Side-chain swaps in a nanobody against TsaE

The target is tRNA threonylcarbamoyladenosine biosynthesis protein TsaE from Desulfurellales: MIYNIKTLSQTKKIAQEFAQIIKNKNQAIIFLKGDLGSGKTTFVRFVLHYLGIKDFKGSPSFTIAHEYYTKEKKVIHMDLYRIQTKEELLNAGIFEYFDQVAIFFIEWPNLLEIKPDIVIEFNSTIKQRSIGIDWATN

The starting binder is a nanobody, numbered sequentially along its chain: QLQLVESGGGLVQAGGSLRLSCTASGSASIMGWFRQGPGKEREFVAVILRRRGITYYVDSVKGRFTISRDNAKNTLYLQMNSLKSEDTAVYYCAAILGGKRGKWYWGKGTRVTVSS

Co-folded model of the target and the binder:
Amino acid sequence: MIYNIKTLSQTKKIAQEFAQIIKNKNQAIIFLKGDLGSGKTTFVRFVLHYLGIKDFKGSPSFTIAHEYYTKEKKVIHMDLYRIQTKEELLNAGIFEYFDQVAIFFIEWPNLLEIKPDIVIEFNSTIKQRSIGIDWATN
Amino acid sequence: QLQLVESGGGLVQAGGSLRLSCTASGSASIMGWFRQGPGKEREFVAVILRRRGITYYVDSVKGRFTISRDNAKNTLYLQMNSLKSEDTAVYYCAAILGGKRGKWYWGKGTRVTVSS
């Protein structure tokens, strides 16, 4: 499903709808694909807000991951931008996170050769923005 | 405190197959195989997570090696097919017990020799 975005309010509405869907899941792997500035981190901030998480810590590009908790579930936000090799993934302890039951939001998932449950594509040009959501697994 | 015991190494002709096993004394969040060839540094081969069935391979073995685990038996497997002389190494079972990232536990290794 593709959403054309002209305003921040439209992004918030999509994030609210997305949050309602993932509230019914115990776990999911969500890949966020798109260039710098395409809206990945902003979207995560809105989704977390609608899940009841008010203390958004920003993109974890230096720390690799930020962990959040609701009453019902754990949410892990990852940013793998600075990881350039498969060996770096192993050494950074990335795979240990996946042993947890959680909702994972993963920015820059290029080196991960795992099957996501959801893929969100963020496209941003001078003329338009769009968010595409692909529910690759049920 | 985690003990790892490998088996299944041996001499095999190029193009052949071997199956390595590793029995752990307890449950581990990550199990995997590393190898050290003659005169080389130890290198990552493959890992498998306890959850989700997630596997990860070094590029040189993709399509030829298959890692699997039996969580009920705390046993790790490596099926090695289409073996090449470059696969000659001591193969080490390795595991991370769980909790915080960091400590790998290592087995003593099992030798695989691939003759041409």

Every structure and every effect described here comes from computational prediction, not from measurement.

1. Problem: Will swapping Arg51 to Met and Tyr56 to Ser let the binder engage the target more strongly? Arg51 hydrogen-bonds to target Gln27 and Asp99; Tyr56 touches target Lys86, Phe95, Leu111 and Glu113. Solution: No, it is predicted to engage about as strongly, so the start remains the working design. Met51 keeps only Asp99 and Ser56 only Phe95. New packing of binder Val47 against Phe95 may offset the losses.

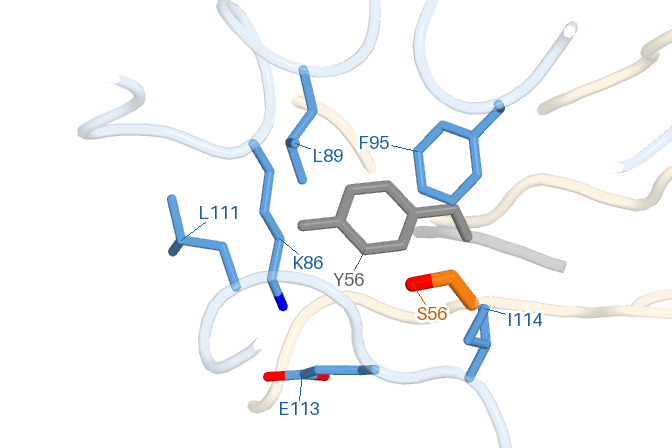
Binder Tyr56 to Ser near target Lys86, Phe95 and Leu111, with the old side chain gray, the new one orange and target residues blue. Here and below, any dashes link polar atoms that lie close in one sampled model; the description keeps to bonds found in a majority of the models.

2. Problem: What does Leu49 to Thr do to the binder's affinity? Leu49 rests against target Phe95 and Phe98. Solution: Predicted affinity increases, and the swap enters the working design. Thr49 keeps Phe95, leaves Phe98 and hydrogen-bonds to target Asp99, as the backbones of binder Arg50 and Arg52 now do, although Arg50 loses its salt bridge. A smaller, polar residue may let this loop settle against Asp99.

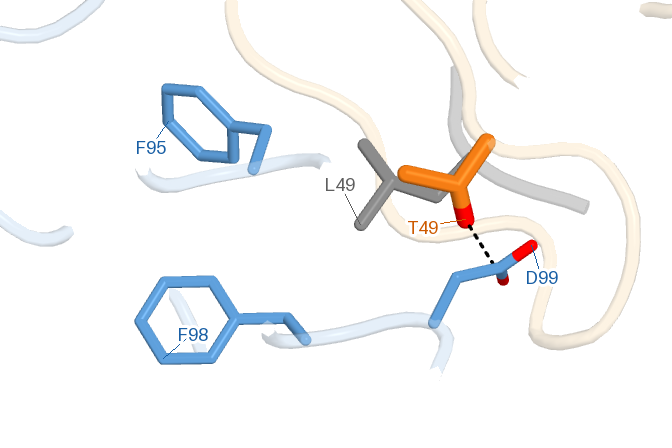
Binder Leu49 to Thr, with target Phe95, Phe98 and Asp99.

3. Problem: For the variant with Ile30 to Met and Arg101 to Lys, which way, if any, does binding move? Ile30 touches target Phe95 and Glu96; Arg101 contacts target Gly93, Glu96 and Tyr97. Solution: Predicted binding moves neither way, and the working design stands. Both new side chains only graze the target, so the contacts do not explain the tolerance.

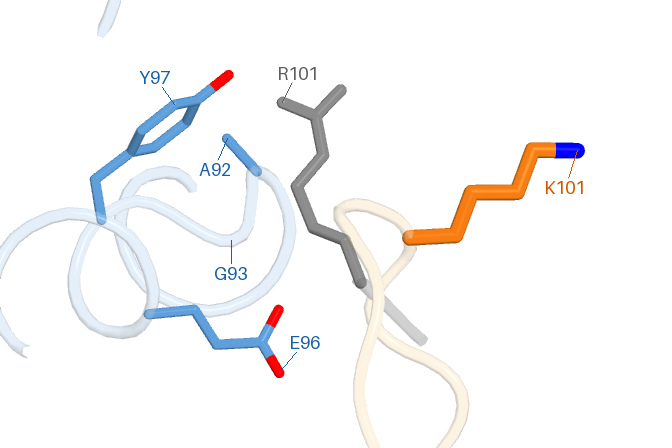
Binder Arg101 to Lys, with target Gly93, Glu96 and Tyr97.

4. Problem: Do Arg51 to Gly and Arg52 to Ser build on the working design or undermine it? Both arginines contact target Asp99, and Arg52 also lies against target Gln27 and Ile29. Solution: They undermine its predicted binding. The backbone bonds to Asp99 survive and Ser52 bonds to the backbone of target Phe98, but both positions lose their packing, probably for lack of reach.

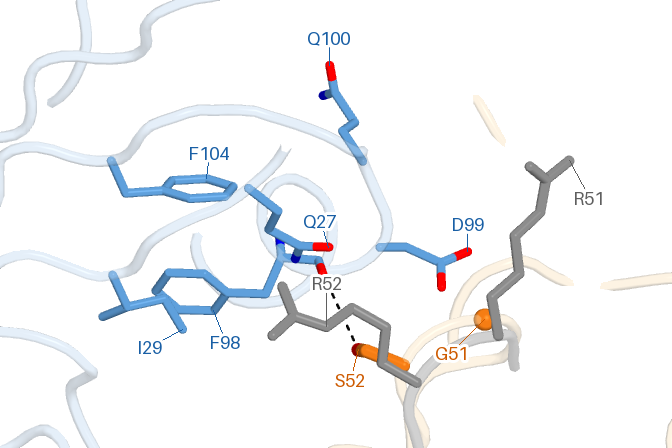
Binder Arg51 to Gly and Arg52 to Ser, with target Gln27, Ile29 and Asp99.

5. Problem: How is binding affected by Arg52 to Asn and Trp104 to Phe? Arg52 touches target Gln27, Ile29 and Asp99, while Trp104 covers target Leu90. Solution: Negatively, in the prediction. Asn52 hydrogen-bonds to target Phe98 and Asp99 but gives up the packing, and binder Phe104 finds no lasting contact. Either loss of bulk could be responsible.

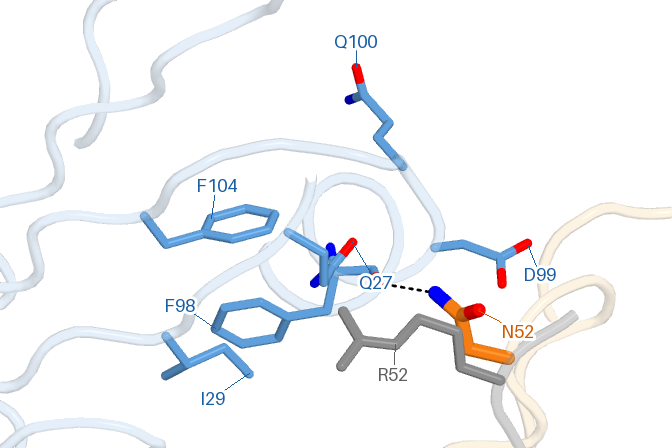
Binder Arg52 to Asn, with target Gln27, Ile29, Phe98 and Asp99.

6. Problem: Will Arg52 to Val and Trp104 to Val let the binder engage more strongly? The old residues again meet target Gln27, Ile29, Asp99 and Leu90. Solution: No, it is predicted to engage far less strongly. The variant cannot be placed reliably on the target, leaving no contacts to interpret. Valine may be too short at one or both sites.

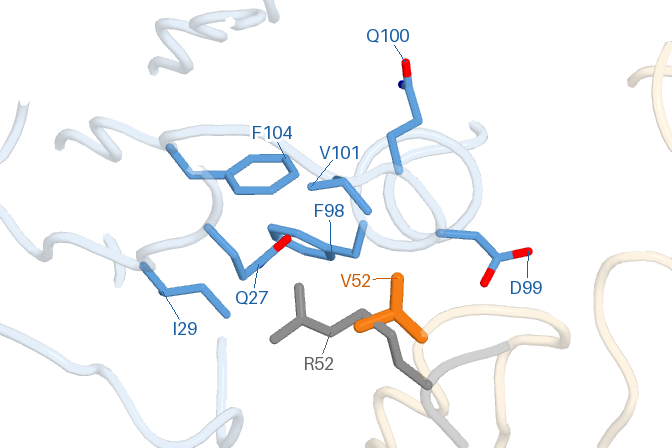
Binder Arg52 to Val, with target Gln27, Ile29 and Asp99.

7. Problem: What effect do Ile30 to Val and Lys100 to Glu have on the binder's affinity? Ile30 sits against target Phe95 and Glu96, and Lys100 just brushes Glu96. Solution: Computed affinity increases, and both swaps are carried forward. Their own contacts hardly change. Elsewhere, binder Ser29 gains a hydrogen bond to target Asp99, Arg50 trades its backbone bond there for packing, Thr49 lets go of Asp99, and Val47 reaches Phe95. A subtle reseating may explain the gain, but neither swap can be credited alone.

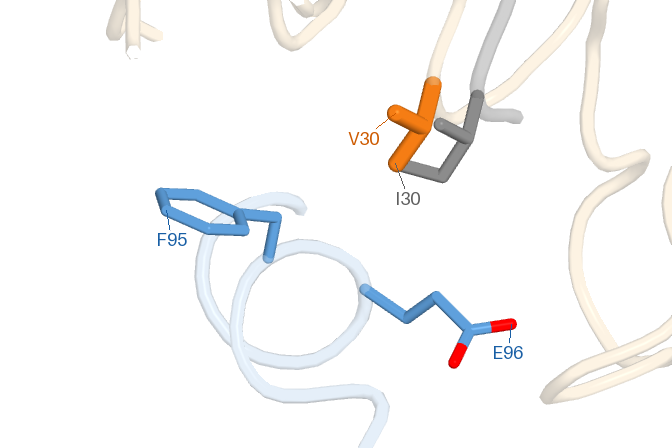
Binder Ile30 to Val, with target Phe95 and Glu96.

8. Problem: In which direction, if any, do Arg50 to Lys and Arg101 to Ile move binding? Arg50 forms a salt bridge with target Asp99; Arg101 touches target Glu96 and bonds to the backbone of target Ala92. Solution: Downward: modelled binding deteriorates. Lys50 holds Asp99 only through its backbone, and Ile101 keeps Glu96 but loses Ala92. Binder Arg52 also loses a salt bridge to target Asp117. The missing polar links are a plausible cause.

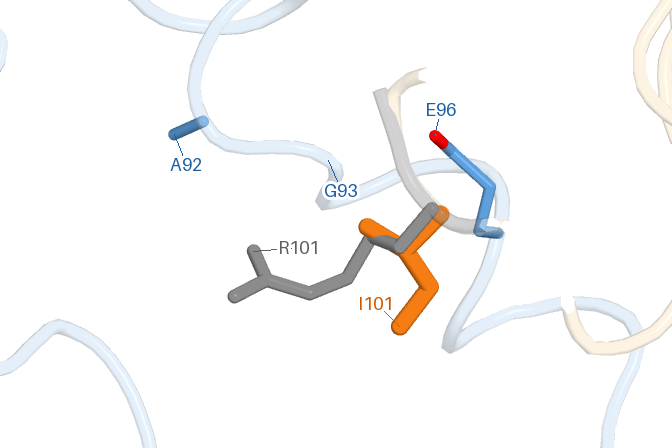
Binder Arg101 to Ile, with target Ala92, Gly93 and Glu96.

9. Problem: Do Thr49 to Phe and Glu100 to Arg add to the working design or detract from it? Thr49 touches target Phe95, and Glu100 skims target Glu96. Solution: They detract greatly from predicted binding, and no dependable arrangement of the complex emerges. A ring may crowd binder position 49, where shrinking leucine helps, but the charge reversal could also contribute.

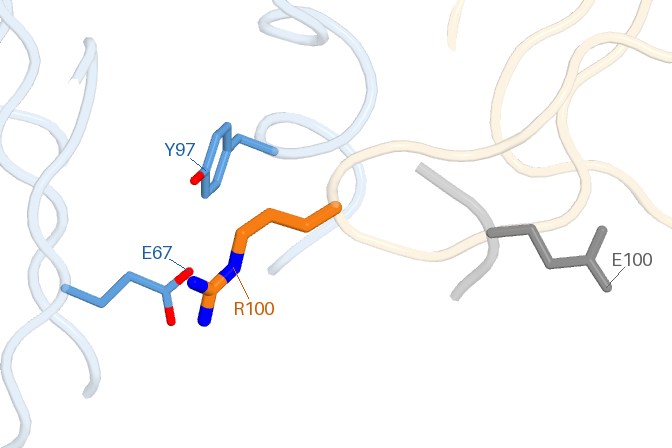
Binder Glu100 to Arg, laid onto the working design's pose, with target Glu67 and Tyr97.

10. Problem: How does binding respond to Tyr56 to Gln and Arg101 to Asn? Tyr56 lies against target Lys86, Leu89 and Phe95 and bonds to the Leu111 backbone; Arg101 meets target Ala92 and Glu96. Solution: Negatively, as computed. Gln56 keeps Phe95 and the hydrogen bond but trades Lys86 and Leu89 for target Leu112 and Glu113. Asn101 has no stable partner. Since variant 1 tolerates serine at 56, losing Arg101 may matter more, though this pair cannot show it.

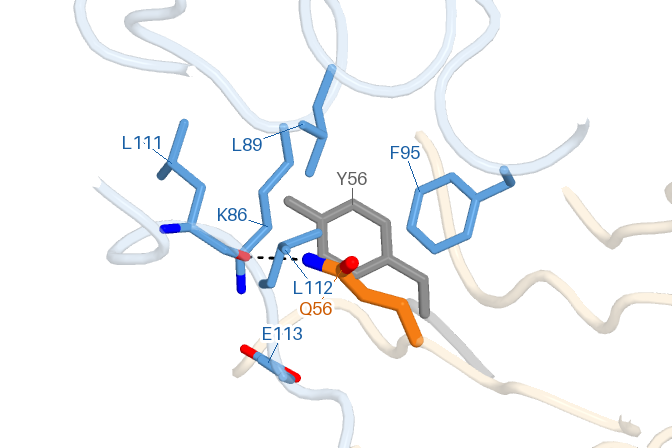
Binder Tyr56 to Gln, with target Lys86, Leu89, Phe95 and Leu111.

11. Problem: Will Arg51 to Thr alone let the binder engage more strongly? Arg51 hydrogen-bonds to target Gln27 and Asp99 and lies along target Val101. Solution: No, less strongly, according to the prediction. Thr51 bonds to Asp99 but misses Gln27 and Val101, and binder Ser29 loses its bond to Asp99. This single swap suggests that a short polar group cannot replace a long side chain here.

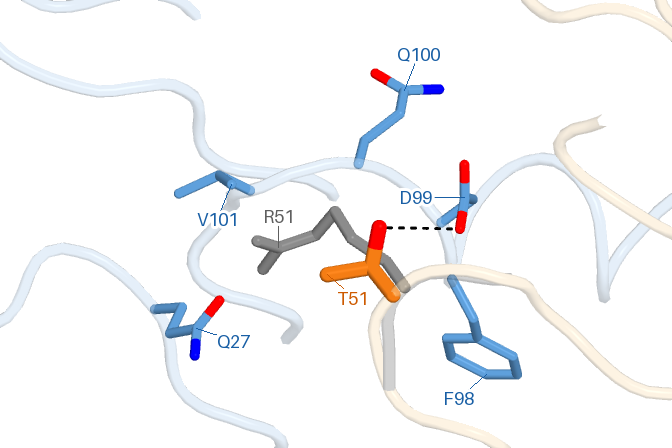
Binder Arg51 to Thr, with target Gln27, Asp99 and Val101.

12. Problem: What happens to the binder's affinity with Arg51 to Tyr and Arg52 to Ser? Arg51 spans target Gln27, Asp99 and Val101; Arg52 touches target Ile29 and pairs with target Asp117. Solution: Predicted affinity decreases. Tyr51 merely leans on Asp99, and Ser52 bonds only to the backbone of target Phe98. Removing two flexible, positive side chains probably suits this acidic surface poorly.

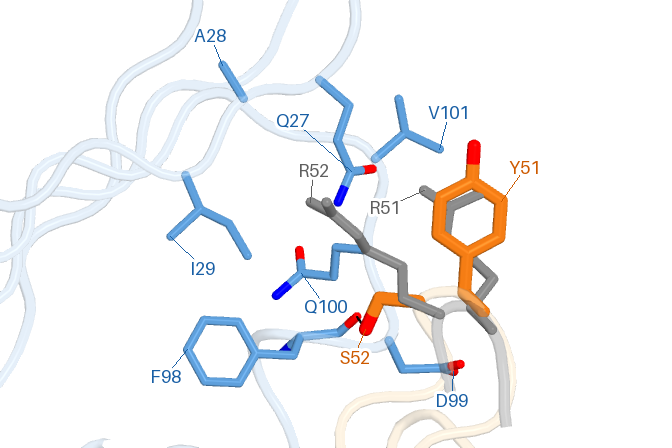
Binder Arg51 to Tyr and Arg52 to Ser, with target Gln27, Ile29, Phe98 and Asp99.

13. Problem: For the variant with Val30 to Ala and Arg101 to Leu, does binding shift, and which way? Val30 touches target Phe95 and Glu96; Arg101 meets target Ala92 and Glu96. Solution: Predicted binding shifts sharply downward. Ala30 makes no consistent contact, Leu101 touches only target Gly93, and binder Arg50 loses its salt bridge to target Asp99. Together the swaps seem to loosen the hold on the helix bearing Phe95 and Glu96.

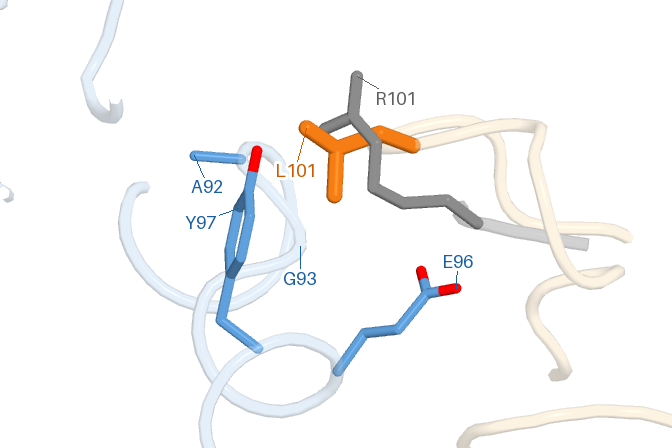
Binder Arg101 to Leu, with target Ala92, Gly93 and Glu96.

14. Problem: Does Arg51 to Ser undermine the working design or build on it? The arginine reaches target Gln27, Asp99 and Val101. Solution: It undermines modelled binding. Ser51 engages both the backbone and the side chain of Asp99, yet Gln27 and Val101 are lost. As with threonine, bonding to Asp99 apparently cannot make up for length.

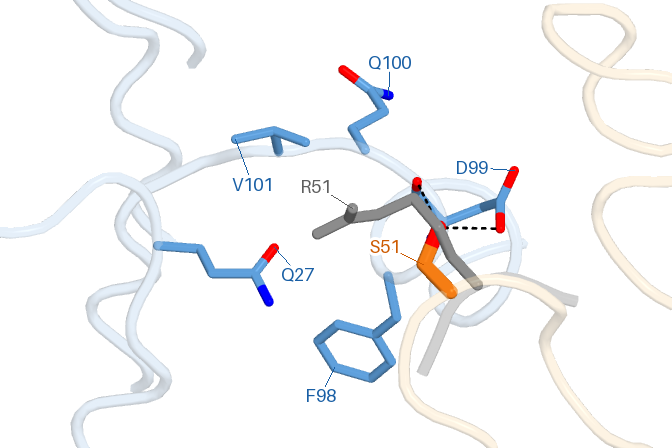
Binder Arg51 to Ser, with target Gln27, Asp99 and Val101.

15. Problem: How is binding affected by Ile54 to Val? Ile54 nestles among target Phe95, Phe98 and Ile114. Solution: Negatively, and by a large predicted margin. Val54 retains only Ile114, while binder Tyr57 and Asp59 each lose a contact with target Lys86. Isoleucine's one extra carbon probably fills the space beside the two rings and helps seat the neighbouring stretch of binder.

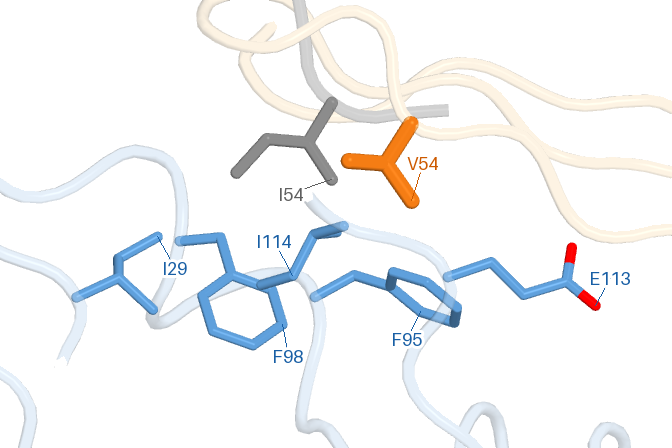
Binder Ile54 to Val, with target Phe95, Phe98 and Ile114.

16. Problem: Will Thr55 to Pro and Tyr56 to Phe let the binder engage more strongly? Thr55 grazes target Glu113 and Ile114; Tyr56 covers target Lys86, Leu89 and Phe95 and bonds to the Leu111 backbone. Solution: Yes, stronger engagement is predicted, and both swaps join the working design. Pro55 only brushes Ile114, Phe56 keeps the ring's packing without the hydrogen bond, and binder Arg101 gains a bond to target Tyr97. Proline may stiffen the backbone, or phenylalanine may better suit a largely nonpolar patch; the two effects are not separated.

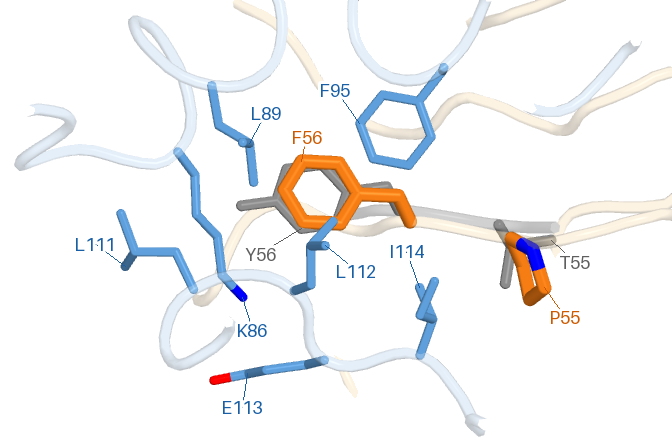
Binder Thr55 to Pro and Tyr56 to Phe, with target Lys86, Leu89, Phe95 and Ile114.

17. Problem: What do Ser29 to Asn and Arg51 to Val do to the binder's affinity? Ser29 hydrogen-bonds to target Asp99; Arg51 contacts target Gln27, Asp99, Gln100 and Val101. Solution: Expected affinity decreases greatly. Asn29 leaves Asp99 and scarcely reaches target Glu96, while Val51 holds Asp99 alone. A short residue at 51 is again a likely cost, perhaps compounded by the swap at 29.

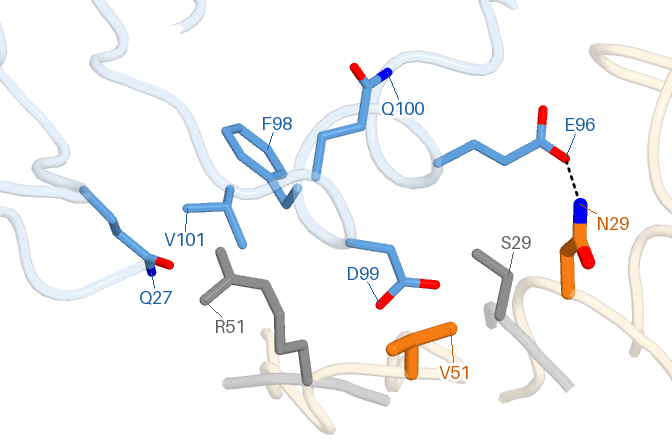
Binder Ser29 to Asn and Arg51 to Val, with target Gln27, Glu96, Asp99 and Val101.

18. Problem: Which way, if any, does binding move with Phe56 to Tyr and Trp104 to Phe? Phe56 touches target Lys86, Leu89 and Phe95, and Trp104 touches target Leu90. Solution: Predicted binding moves steeply downward. Tyr56 keeps the packing and regains its bond to target Leu111, and binder Phe104 still meets Leu90, so local contacts do not explain the fall. Farther off, binder Ser29 loses its hydrogen bond and Arg50 its salt bridge to target Asp99, suggesting a shift in seating that either swap could cause.

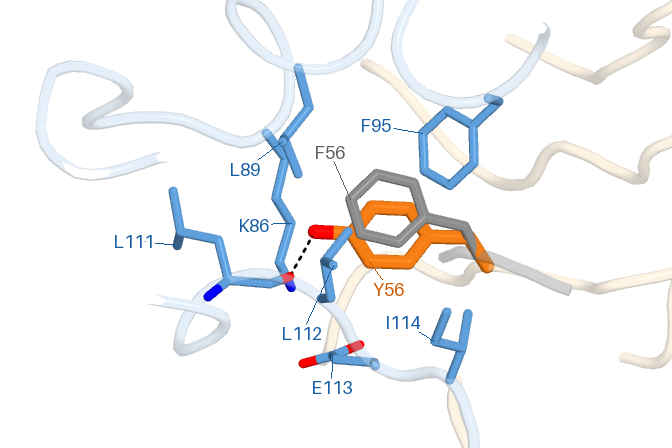
Binder Phe56 to Tyr, with target Lys86, Leu89, Phe95 and Leu111.

The best design overall is variant 16, which carries Ile30 to Val, Leu49 to Thr, Thr55 to Pro, Tyr56 to Phe and Lys100 to Glu. Its predicted binding is far better than that of the start, with moderate confidence in the modelled interface.

Its sequence is: QLQLVESGGGLVQAGGSLRLSCTASGSASVMGWFRQGPGKEREFVAVITRRRGIPFYVDSVKGRFTISRDNAKNTLYLQMNSLKSEDTAVYYCAAILGGERGKWYWGKGTRVTVSS

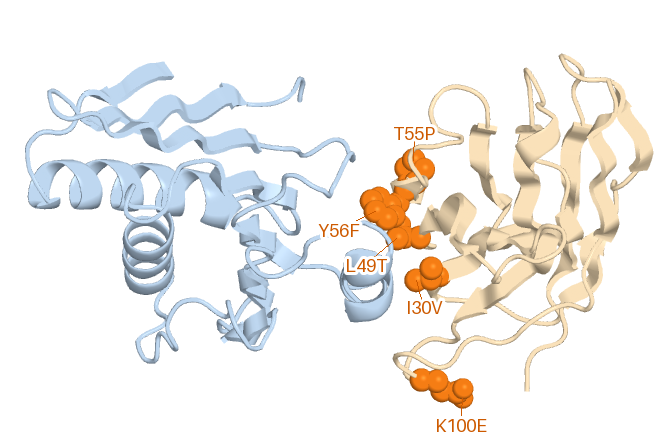
The whole final complex, with the target pale blue, the binder pale orange and the side chains that differ from the start as orange spheres.

What, then, does this target want from a binder? The predictions favor close nonpolar packing around target Phe95, supplied by binder Val30, Val47, Thr49 and Phe56, with Ile54 against target Phe98 and Ile114. Binder Phe34, Phe44, Val47 and Trp104 cover target Leu90. Beside this core, they favor a polar network: binder Ser29, Arg50 and Arg51 around target Asp99, and binder Arg52 reaching target Ile29 and Asp117.

The clearest preferences on the binder come from single swaps: threonine over leucine at 49, isoleucine over valine at 54, and long arginine over short polar residues at 51, where methionine is also tolerated in an early pair. Val30 with Glu100, and Pro55 with Phe56, are supported only as pairs. Paired variants also argue, less directly, against alanine at 30, a bulky ring at 49, an uncharged residue at 52 or 101, and shrinking the tryptophan at 104.